The starting design is a 78-residue minibinder that rests three helices against its target, a thioredoxin-like fold domain-containing protein from Saccharomycetales.

Target sequence: MPSARLDKAVCAQPDTGRAVPGETREQDSGDRQRPQEDWRAQRNKSTILRLSATMAIAPRYAKSHVYNGPAGLSGGLRHTVQLYLDYNCPFSGKLFRKITGDVIPLLEKKNLLDKFSFVFMNVIQPWHYVGSGAYHEVALAVAKVYPEQFWQFSGVLWDNIMTDSLSYEKTKKQVLATAIDLAAQHLDHVEPAKLWEQVAVPEGGQNQLQKDIKYFTRYHRTVGVHVTPTVFVDGMVVGSIESSTQPEKIVEILESLLD

Starting design: SPGLSPEERERQDAEAREKLLALAQELTAALVAMMRNPDSDEADFDEIMRRFLEKLDREDVGNEEQRQYTRRAAENLR

Modelled complex:
Amino acid sequence: MPSARLDKAVCAQPDTGRAVPGETREQDSGDRQRPQEDWRAQRNKSTILRLSATMAIAPRYAKSHVYNGPAGLSGGLRHTVQLYLDYNCPFSGKLFRKITGDVIPLLEKKNLLDKFSFVFMNVIQPWHYVGSGAYHEVALAVAKVYPEQFWQFSGVLWDNIMTDSLSYEKTKKQVLATAIDLAAQHLDHVEPAKLWEQVAVPEGGQNQLQKDIKYFTRYHRTVGVHVTPTVFVDGMVVGSIESSTQPEKIVEILESLLD
Amino acid sequence: SPGLSPEERERQDAEAREKLLALAQELTAALVAMMRNPDSDEADFDEIMRRFLEKLDREDVGNEEQRQYTRRAAENLR
């Protein structure tokens, strides 16, 4: 049985390999109206380029949400492929499986995988399921405690939770328990108590997962994502990549971005 | 049904819940197979849901409120 799971491939190095600032003579035209930031821009070209190349997701999510290929795969500048996905959306699950099971292996076979970073972007769509937010909470708890297993856990969720959207009988606590039990059953060395600690509301009223949910929700709203799945490459929507797009066509589209 | 004893009514309710669970498991398997098939599309989803809703309309599967909720939820998944 071919598995599309990325058991070893979740933790990716942040794209930090930017070169030392290039040798650039100063092009000072004598204009003193430039802000302090403007005159430094030339001197910090590699820093500016790095920010442009890595603005796909906050660095704190790099180990869990960014896939850069097998451990040790060399990575220069990469194109970013953001996947905006909801766990209770079957077409999100279809695209996720196509990317992880067909596209990534094809890119690896062509020695092109090192040209791309795949970035998981959480989207909560309440009309898919009222409990969708709770599934994302547990996935983000996994991302925090077991970051290298986040992509694998996401696949486990799509394999097991689709029928929850057909019922309103589960409480939020029952949804959390379902997801934590799935993590314990399918992932390596999971301690359920550590995940329960993450989803609990501590004394003082706030946990990091609510901040993570706010981050992803505000992010997709800011860039205009209102349907799932949606694919961005280098920060621009690519409407020709849909859940029904053939894997070979997706590879062709991605290859067309390379020089 | 007229004249059902409390014990027979509870047994019928349990059987209906079991049938609904079995249908939900069949739907999960069909959706997972669709998600894993690179050649599938929205037409395959529509057919899976159509067949599920036809089975759901059988009289001994759930109650009318559950069936109505499930129909709306299925449309919203698309």
């Amino acid at each position: 049985m071919p598995s599309a799971r990325l058991d070893k491939a979740v933790c990716a190095q942040p794209d930090t390999g930017r070169a030392v600032p290039g040798e650039t003579r100063e092009q000072d035209s004598g204009d003193r109206q430039r802000p302090q930031e403007d005159w430094r821009a030339q001197r910090n070209k590699s820093t500016i380029l790095r920010l442009s190349a890595t603005m796909a997701i906050a660095p704190r999510y790099a180990k869990s949400h960014v896939y850069n290929g097998p451990a040790g795969l060399s990575g220069g500048l990469r194109h970013t492929v953001q996947l905006y996905l909801d766990y209770n959306c079957p077409f999100s699950g279809k695209l996720f499986r196509k990317i992880t099971g067909d596209v990534i292996p094809l890119l690896e076979k062509k020695n092109l995988l090192d040209k791309f970073s795949f970035v998981f972007m959480n989207v909560i769509q309440p009309w898919h399921y009222v409990g969708s937010g709770a599934y994302h909470e547990v996935a983000l708890a996994v991302a925090k405690v077991y970051p290298e297993q986040f992509w694998q856990f996401s696949g486990v969720l799509w394999d097991n939770i689709m029928t929850d959207s057909l019922s309103y009988e589960k409480t939020k606590k029952q949804v959390l328990a379902t997801a934590i039990d799935l993590a314990a059953q399918h992932l390596d060395h999971v301690e359920p108590a550590k995940l329960w600690e993450q989803v609990a509301v501590p004394e003082g009223g706030q946990n990091q997962l609510q901040k993570d949910i706010k981050y992803f929700t505000r992010y997709h709203r800011t860039v205009g994502v209102h349907v799932t799945p949606t694919v961005f490459v280098d920060g621009m929507v690519v409407g020709s990549i849909e859940s029904s797009t053939q894997p070979e066509k997706i590879v062709e589209i991605l290859e067309s971005l390379l020089d | 049904s007229p004249g059902l004893s409390p014990e027979e009514r509870e047994r019928q309710d349990a059987e209906a819940r079991e049938k609904l669970l079995a249908l939900a498991q069949e739907l999960t398997a069909a959706l997972v197979a669709m998600m894993r098939n690179p050649d599938s599309d929205e037409a395959d989803f529509d057919e899976i849901m159509r067949r599920f809703l036809e089975k759901l309309d059988r009289e001994d599967v759930g109650n009318e409120e559950q069936r109505q909720y499930t129909r709306r939820a299925a449309e919203n998944l698309r």

Binder helix 1 sets M35 among target P90, G93, K94 and W158, and the loop after it hydrogen-bonds to target K94, K98 and Q246. Helix 2 covers target P90 and F91, while helix 3 follows the target stretch from S165 to E169. Residues numbered above 78 always belong to the target here, and the rest to the binder. Every structure and outcome described comes from computational prediction, not measurement.

The best design so far, called the template, receives each new edit.

## Design 1: position 32

What does V32->I do in helix 1? The predicted effect is negative, so valine stays. Both side chains lie against target D159, and the contacts do not explain the difference. There may be little room for an extra carbon beside that acidic residue.

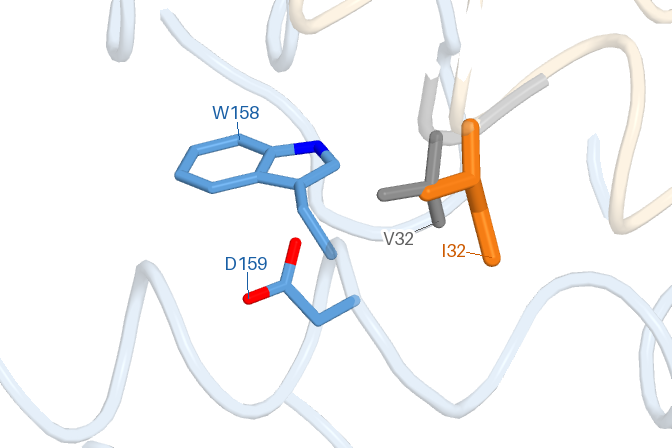
V32->I, with the old side chain gray, the new one orange, and target W158 and D159 blue. These views use one predicted model apiece and draw its polar contacts as dashes; the text follows the consensus of the predictions, so the two can differ.

## Design 2: position 36

How does R36->K fare at the end of helix 1? It is predicted to be neutral, and arginine remains. Lysine keeps the salt bridge to target D159 and also stays near the like charge of target R97, so both attraction and repulsion probably persist.

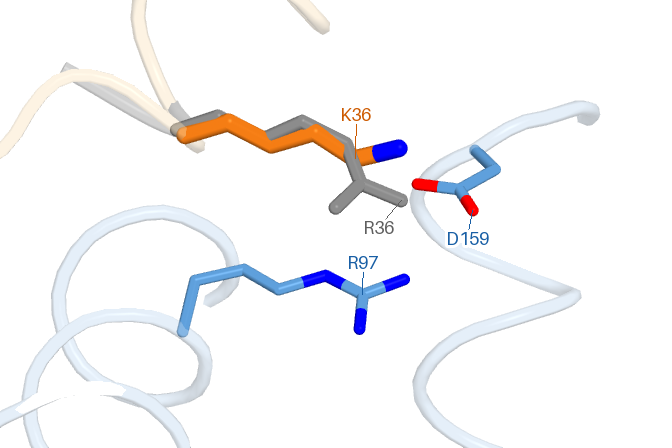
R36->K with target R97 and D159.

## Design 3: position 28

What follows from T28->S in helix 1? The predicted effect is positive, and S28 enters the template. Threonine hydrogen-bonds to target T163, whereas serine simply rests against it. Elsewhere, binder L77 reaches target M162 and binder F52 leaves target L166. Removing a methyl group may let the helices settle in a way that outweighs the lost hydrogen bond.

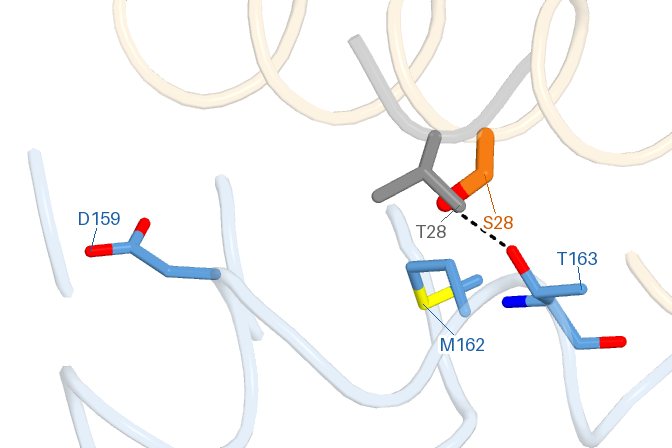
T28->S beside target D159, M162 and T163.

## Design 4: position 34

What happens with M34->W in helix 1? This edit has a positive predicted effect and is carried forward. Methionine only grazes target P90, F91 and K94. Tryptophan packs against all three and adds a backbone hydrogen bond to K94. Its broad ring plausibly suits a surface made of proline, phenylalanine and the hydrocarbon stem of lysine. Meanwhile binder L27 shifts from target L166 to T163, and binder L77 loses target M162.

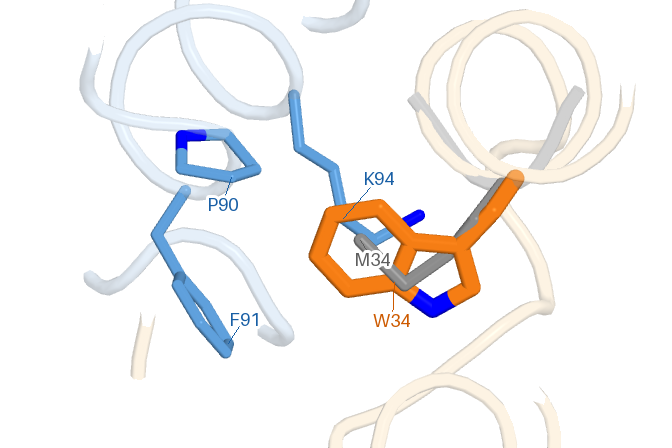
M34->W with target P90, F91 and K94.

## Design 5: positions 34, 35 and 69

How do W34->Y, M35->Y and Y69->T work together? The predicted effect is strongly negative, and none is kept. Y34 holds target K94 but gives up P90 and F91. Y35 loses methionine's contact with K94, and T69 retains target Y168 but not L166 or S167. Backbone hydrogen bonds between binder S40 and K94, and between binder T70 and L166, also disappear. Two patches thin out at once, so no single edit can be blamed.

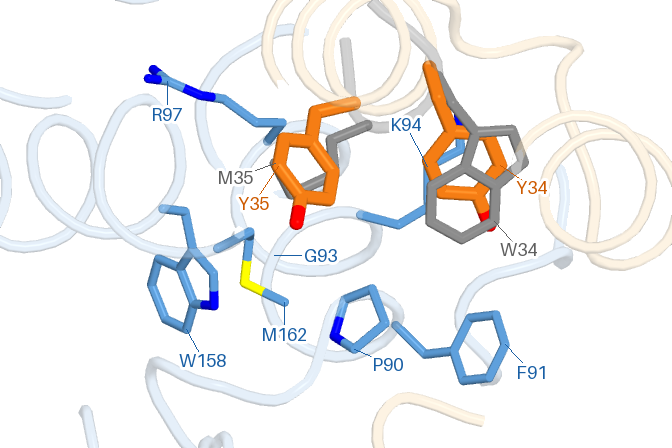
M35->Y and W34->Y among target residues including P90, F91, K94 and W158.

## Design 6: positions 31, 42 and 69

What about L31->Y, E42->V and Y69->L? Together they have a large negative predicted effect, leaving the template as it is. Where L31 skims target M162, tyrosine packs against M162 and P90 and hydrogen-bonds to the P90 backbone. However, binder W34 and M35 both lose P90, which suggests that the new ring displaces its neighbours. V42 almost loses target F91, and L69 keeps only target Y168. Any of these could contribute.

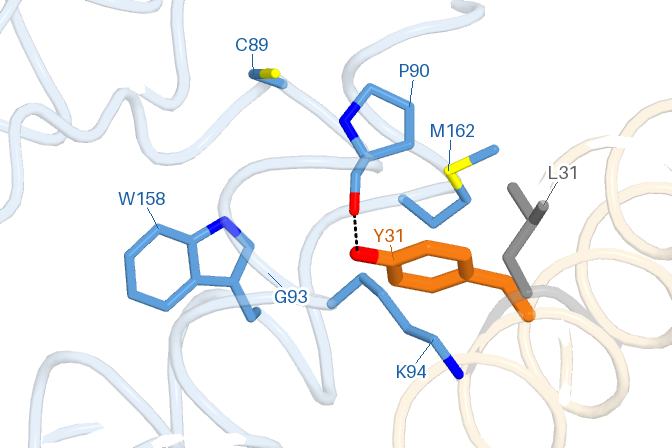
L31->Y with nearby target residues including P90, K94 and M162.

## Design 7: position 66

Does Q66->M matter in helix 3? The prediction is essentially unchanged, and the edit is set aside. In this template glutamine only brushes target E169, and methionine finds no lasting partner. Binder Y69 gains a hydrogen bond to the target backbone at S165 as binder T70 loses one at L166, perhaps an even trade.

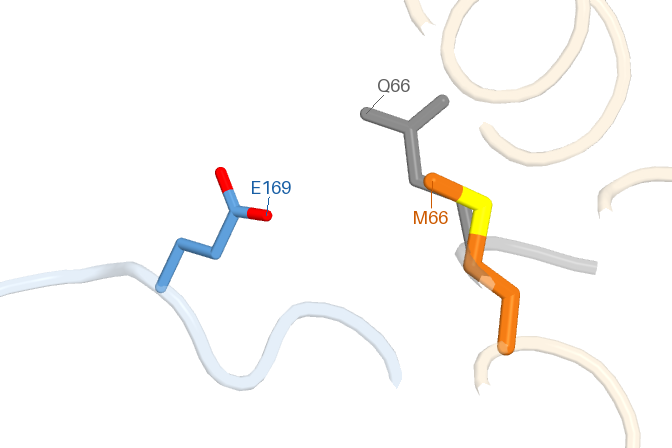
Q66->M near target E169.

## Design 8: position 45

What does F45->Y do in helix 2? Its predicted effect is neutral, so the template stands. Either ring covers target P90 and F91, although binder E42 loses F91 after the edit. The added hydroxyl finds no hydrogen-bond partner on the target.

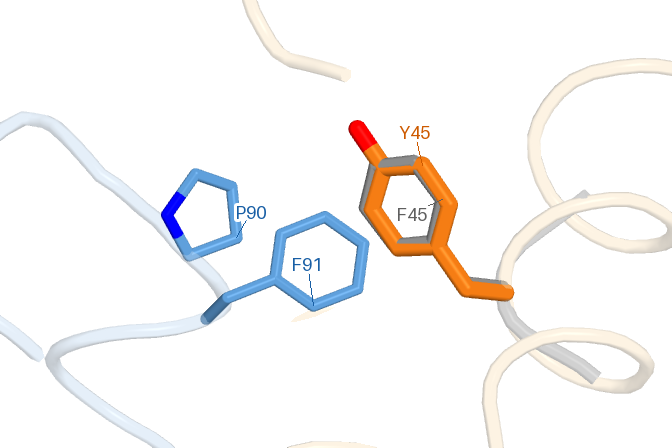
F45->Y against target P90 and F91.

## Design 9: position 37

How does the loop after helix 1 take N37->D? No real change is predicted, and asparagine stays. Both residues form a backbone hydrogen bond with target K94, which probably makes the side chain's identity less important.

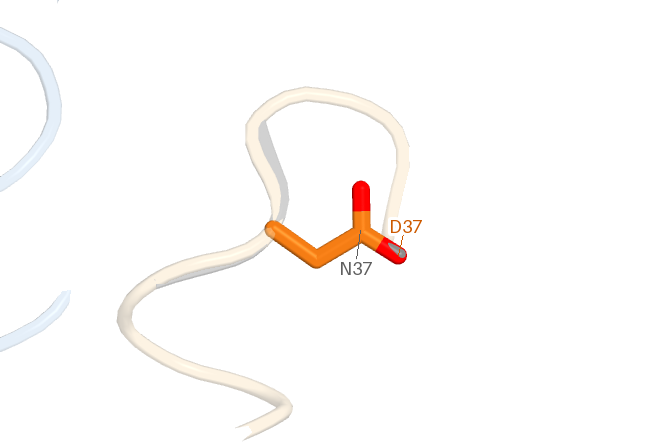
N37->D, with no target residue close enough to draw.

## Design 10: position 27

What comes of L27->Y in helix 1? The predicted result matches the template, which keeps leucine. The position exchanges target T163 for L166, and binder Q66 gains a hydrogen bond to target E169. The larger ring seems to relocate packing without improving it.

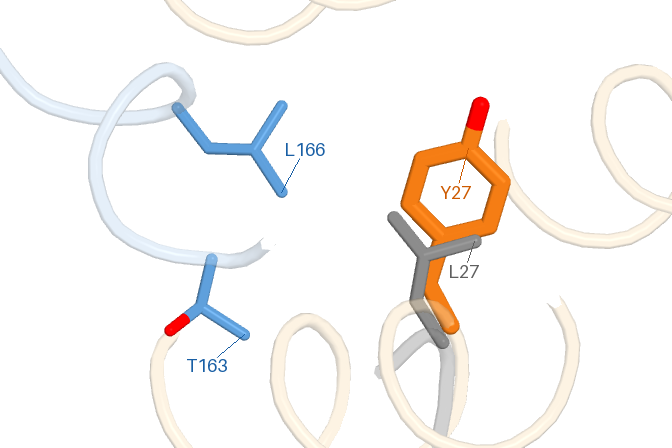
L27->Y with target T163 and L166.

## Design 11: position 29

Does adding a charge with A29->E alter anything? The predicted effect is neutral, and the edit is not kept. Neither residue makes steady contact with the target from this helix 1 position, so the charge apparently has little to act on.

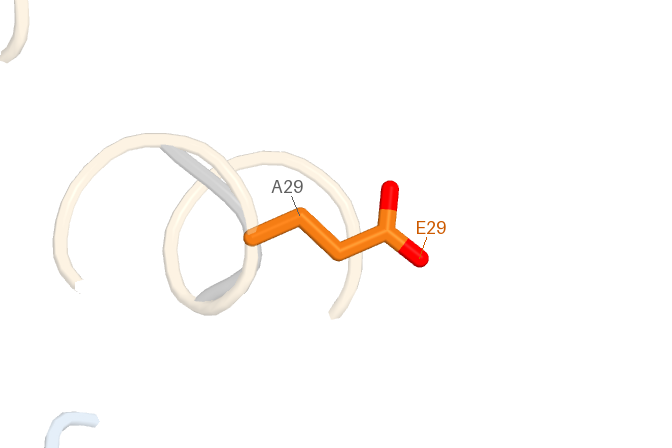
A29->E, with no target residue near enough to show.

## Design 12: position 31

What does shortening a side chain with L31->V do? It makes little predicted difference, and leucine remains. A faint contact with target M162 becomes a faint one with P90. Binder L27 moves from target T163 to L166, and binder M35 loses M162. Neither leucine nor valine appears to carry much of the interface here.

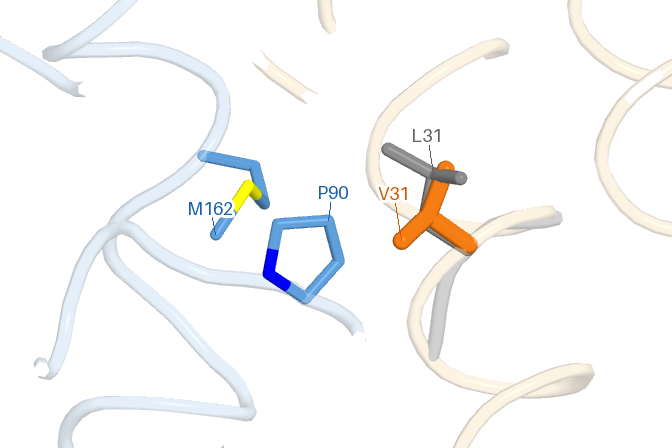
L31->V near target P90 and M162.

## Design 13: position 45

How does F45->M compare with the template? The effect is predicted to be negative, and the edit is dropped. Methionine still touches target P90 and F91, so the contact partners alone give no explanation. Since tyrosine is tolerated, a flat, rigid ring probably fits these two cyclic side chains better than a flexible chain does.

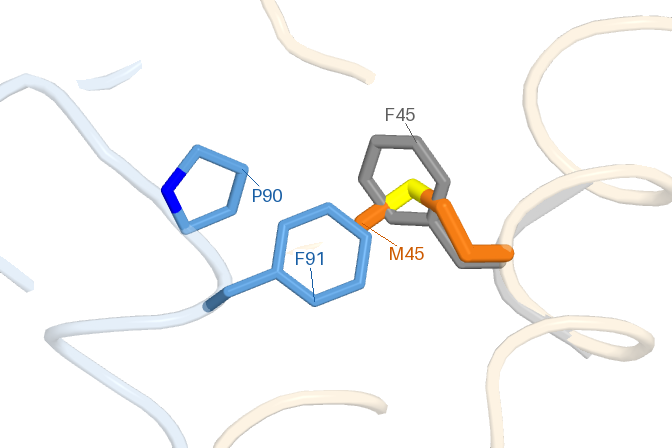
F45->M against target P90 and F91.

## Design 14: positions 45, 62 and 66

What happens when F45->Y, G62->N and Q66->M come together? The predicted effect is positive, and all three join the template. Y45 keeps target P90 and F91, and loop residue N62, like the glycine, has no steady target contact. M66 now lies against target Y168, where glutamine only brushed E169.

Nearby, binder R17 gains a salt bridge to target E169, binder A24 meets L166 and binder E65 packs against Y168. Binder L27, M35 and Y69 each lose a contact. Two of these edits are neutral alone, so N62 may reshape the loop, or the edits may cooperate. No design isolates N62.

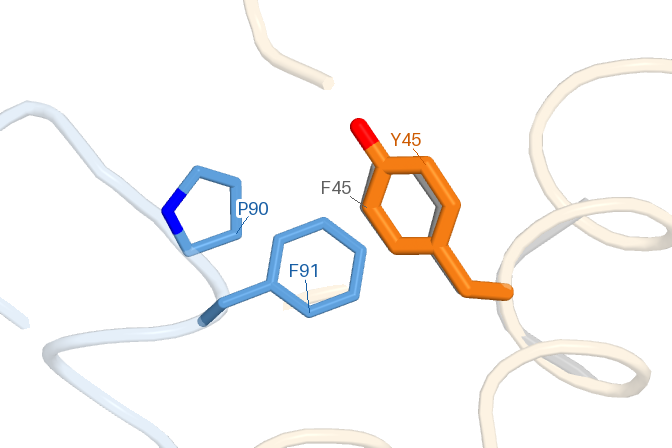
F45->Y beside target P90 and F91.

## Design 15: position 69

What does removing a hydroxyl with Y69->F do? The predicted effect is neutral, and tyrosine stays. Phenylalanine loses the hydrogen bond to the backbone of target S167 but still packs against S167 and Y168. This suggests that the ring matters more than the hydroxyl.

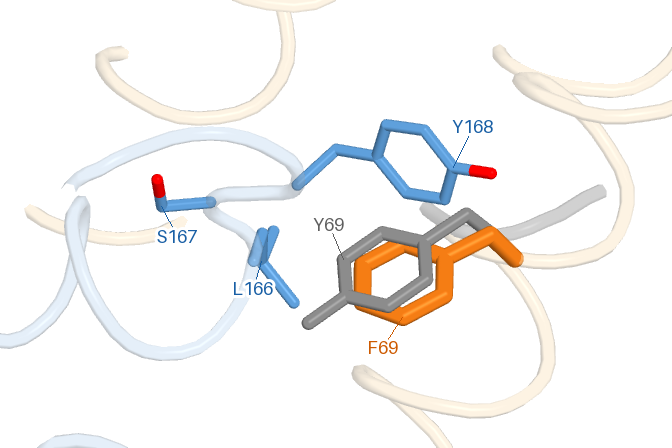
Y69->F with target L166, S167 and Y168.

## Design 16: position 24

How does A24->M fare in helix 1? The prediction stays level, so alanine is retained. Both residues contact target L166, and binder M35 regains target M162. There seems to be room for a longer side chain but little reward for it.

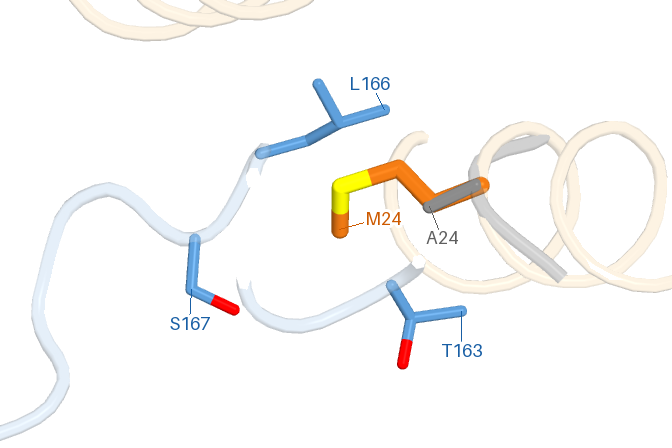
A24->M near target T163, L166 and S167.

## Design 17: positions 35, 45 and 69

What results from M35->R, Y45->F and Y69->Q? Their joint predicted effect is negative, and none is carried forward. R35 gains a salt bridge to target D159 and a hydrogen bond to the G93 backbone, but it leaves P90 and K94 and lies against positively charged R97. F45 packs as tyrosine does. Q69 hydrogen-bonds to target Y168 but loses S167, while binder E65 loses its hold on Y168. The earlier neutral swap at position 45 points toward the other two edits, without separating them.

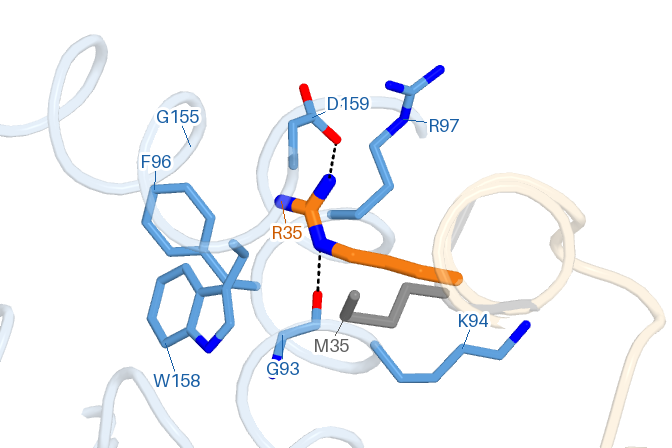
M35->R among target residues including G93, R97, W158 and D159.

## The best design

Design 14 is the best overall, carrying T28->S, M34->W, F45->Y, G62->N and Q66->M. It is predicted to be far better than the starting design, and its interface is modelled with confidence.

Final sequence: SPGLSPEERERQDAEAREKLLALAQELSAALVAWMRNPDSDEADYDEIMRRFLEKLDREDVNNEEMRQYTRRAAENLR

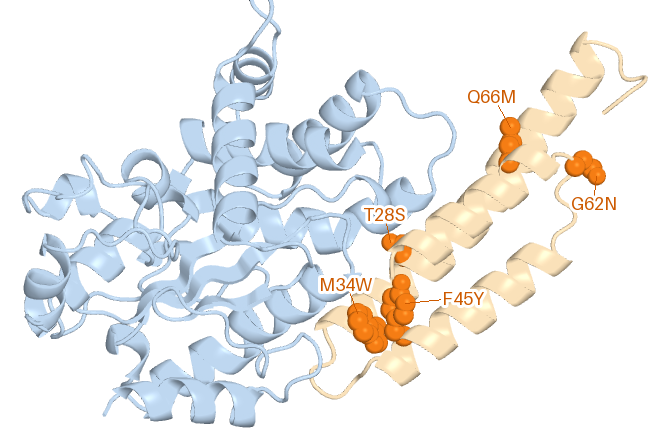
The whole final complex, with the target pale blue, the binder pale orange and the side chains that differ from the start as orange spheres.

## What this target wants

At target P90, F91 and K94, the predictions favor broad nonpolar cover: tryptophan at binder position 34 and phenylalanine or tyrosine at 45. M35 reaches from there to target W158, and the following loop holds K94 through hydrogen bonds.

Along target D159 to T163, they favor compact residues, serine at binder position 28 and valine at 32, with arginine or lysine at 36 to pair with D159.

Around target L166 to E169, they favor an aromatic ring at binder position 69, together with N62 and M66 in the combination that brings binder R17 to E169.

The predictions argue against methionine at 34 or 45 and extra bulk at 32. More tentatively, because these edits occur only in groups, they discourage replacing M35, putting a large ring at 31 or removing the ring at 69. In those groups, new polar contacts do not make up for the packing that is lost.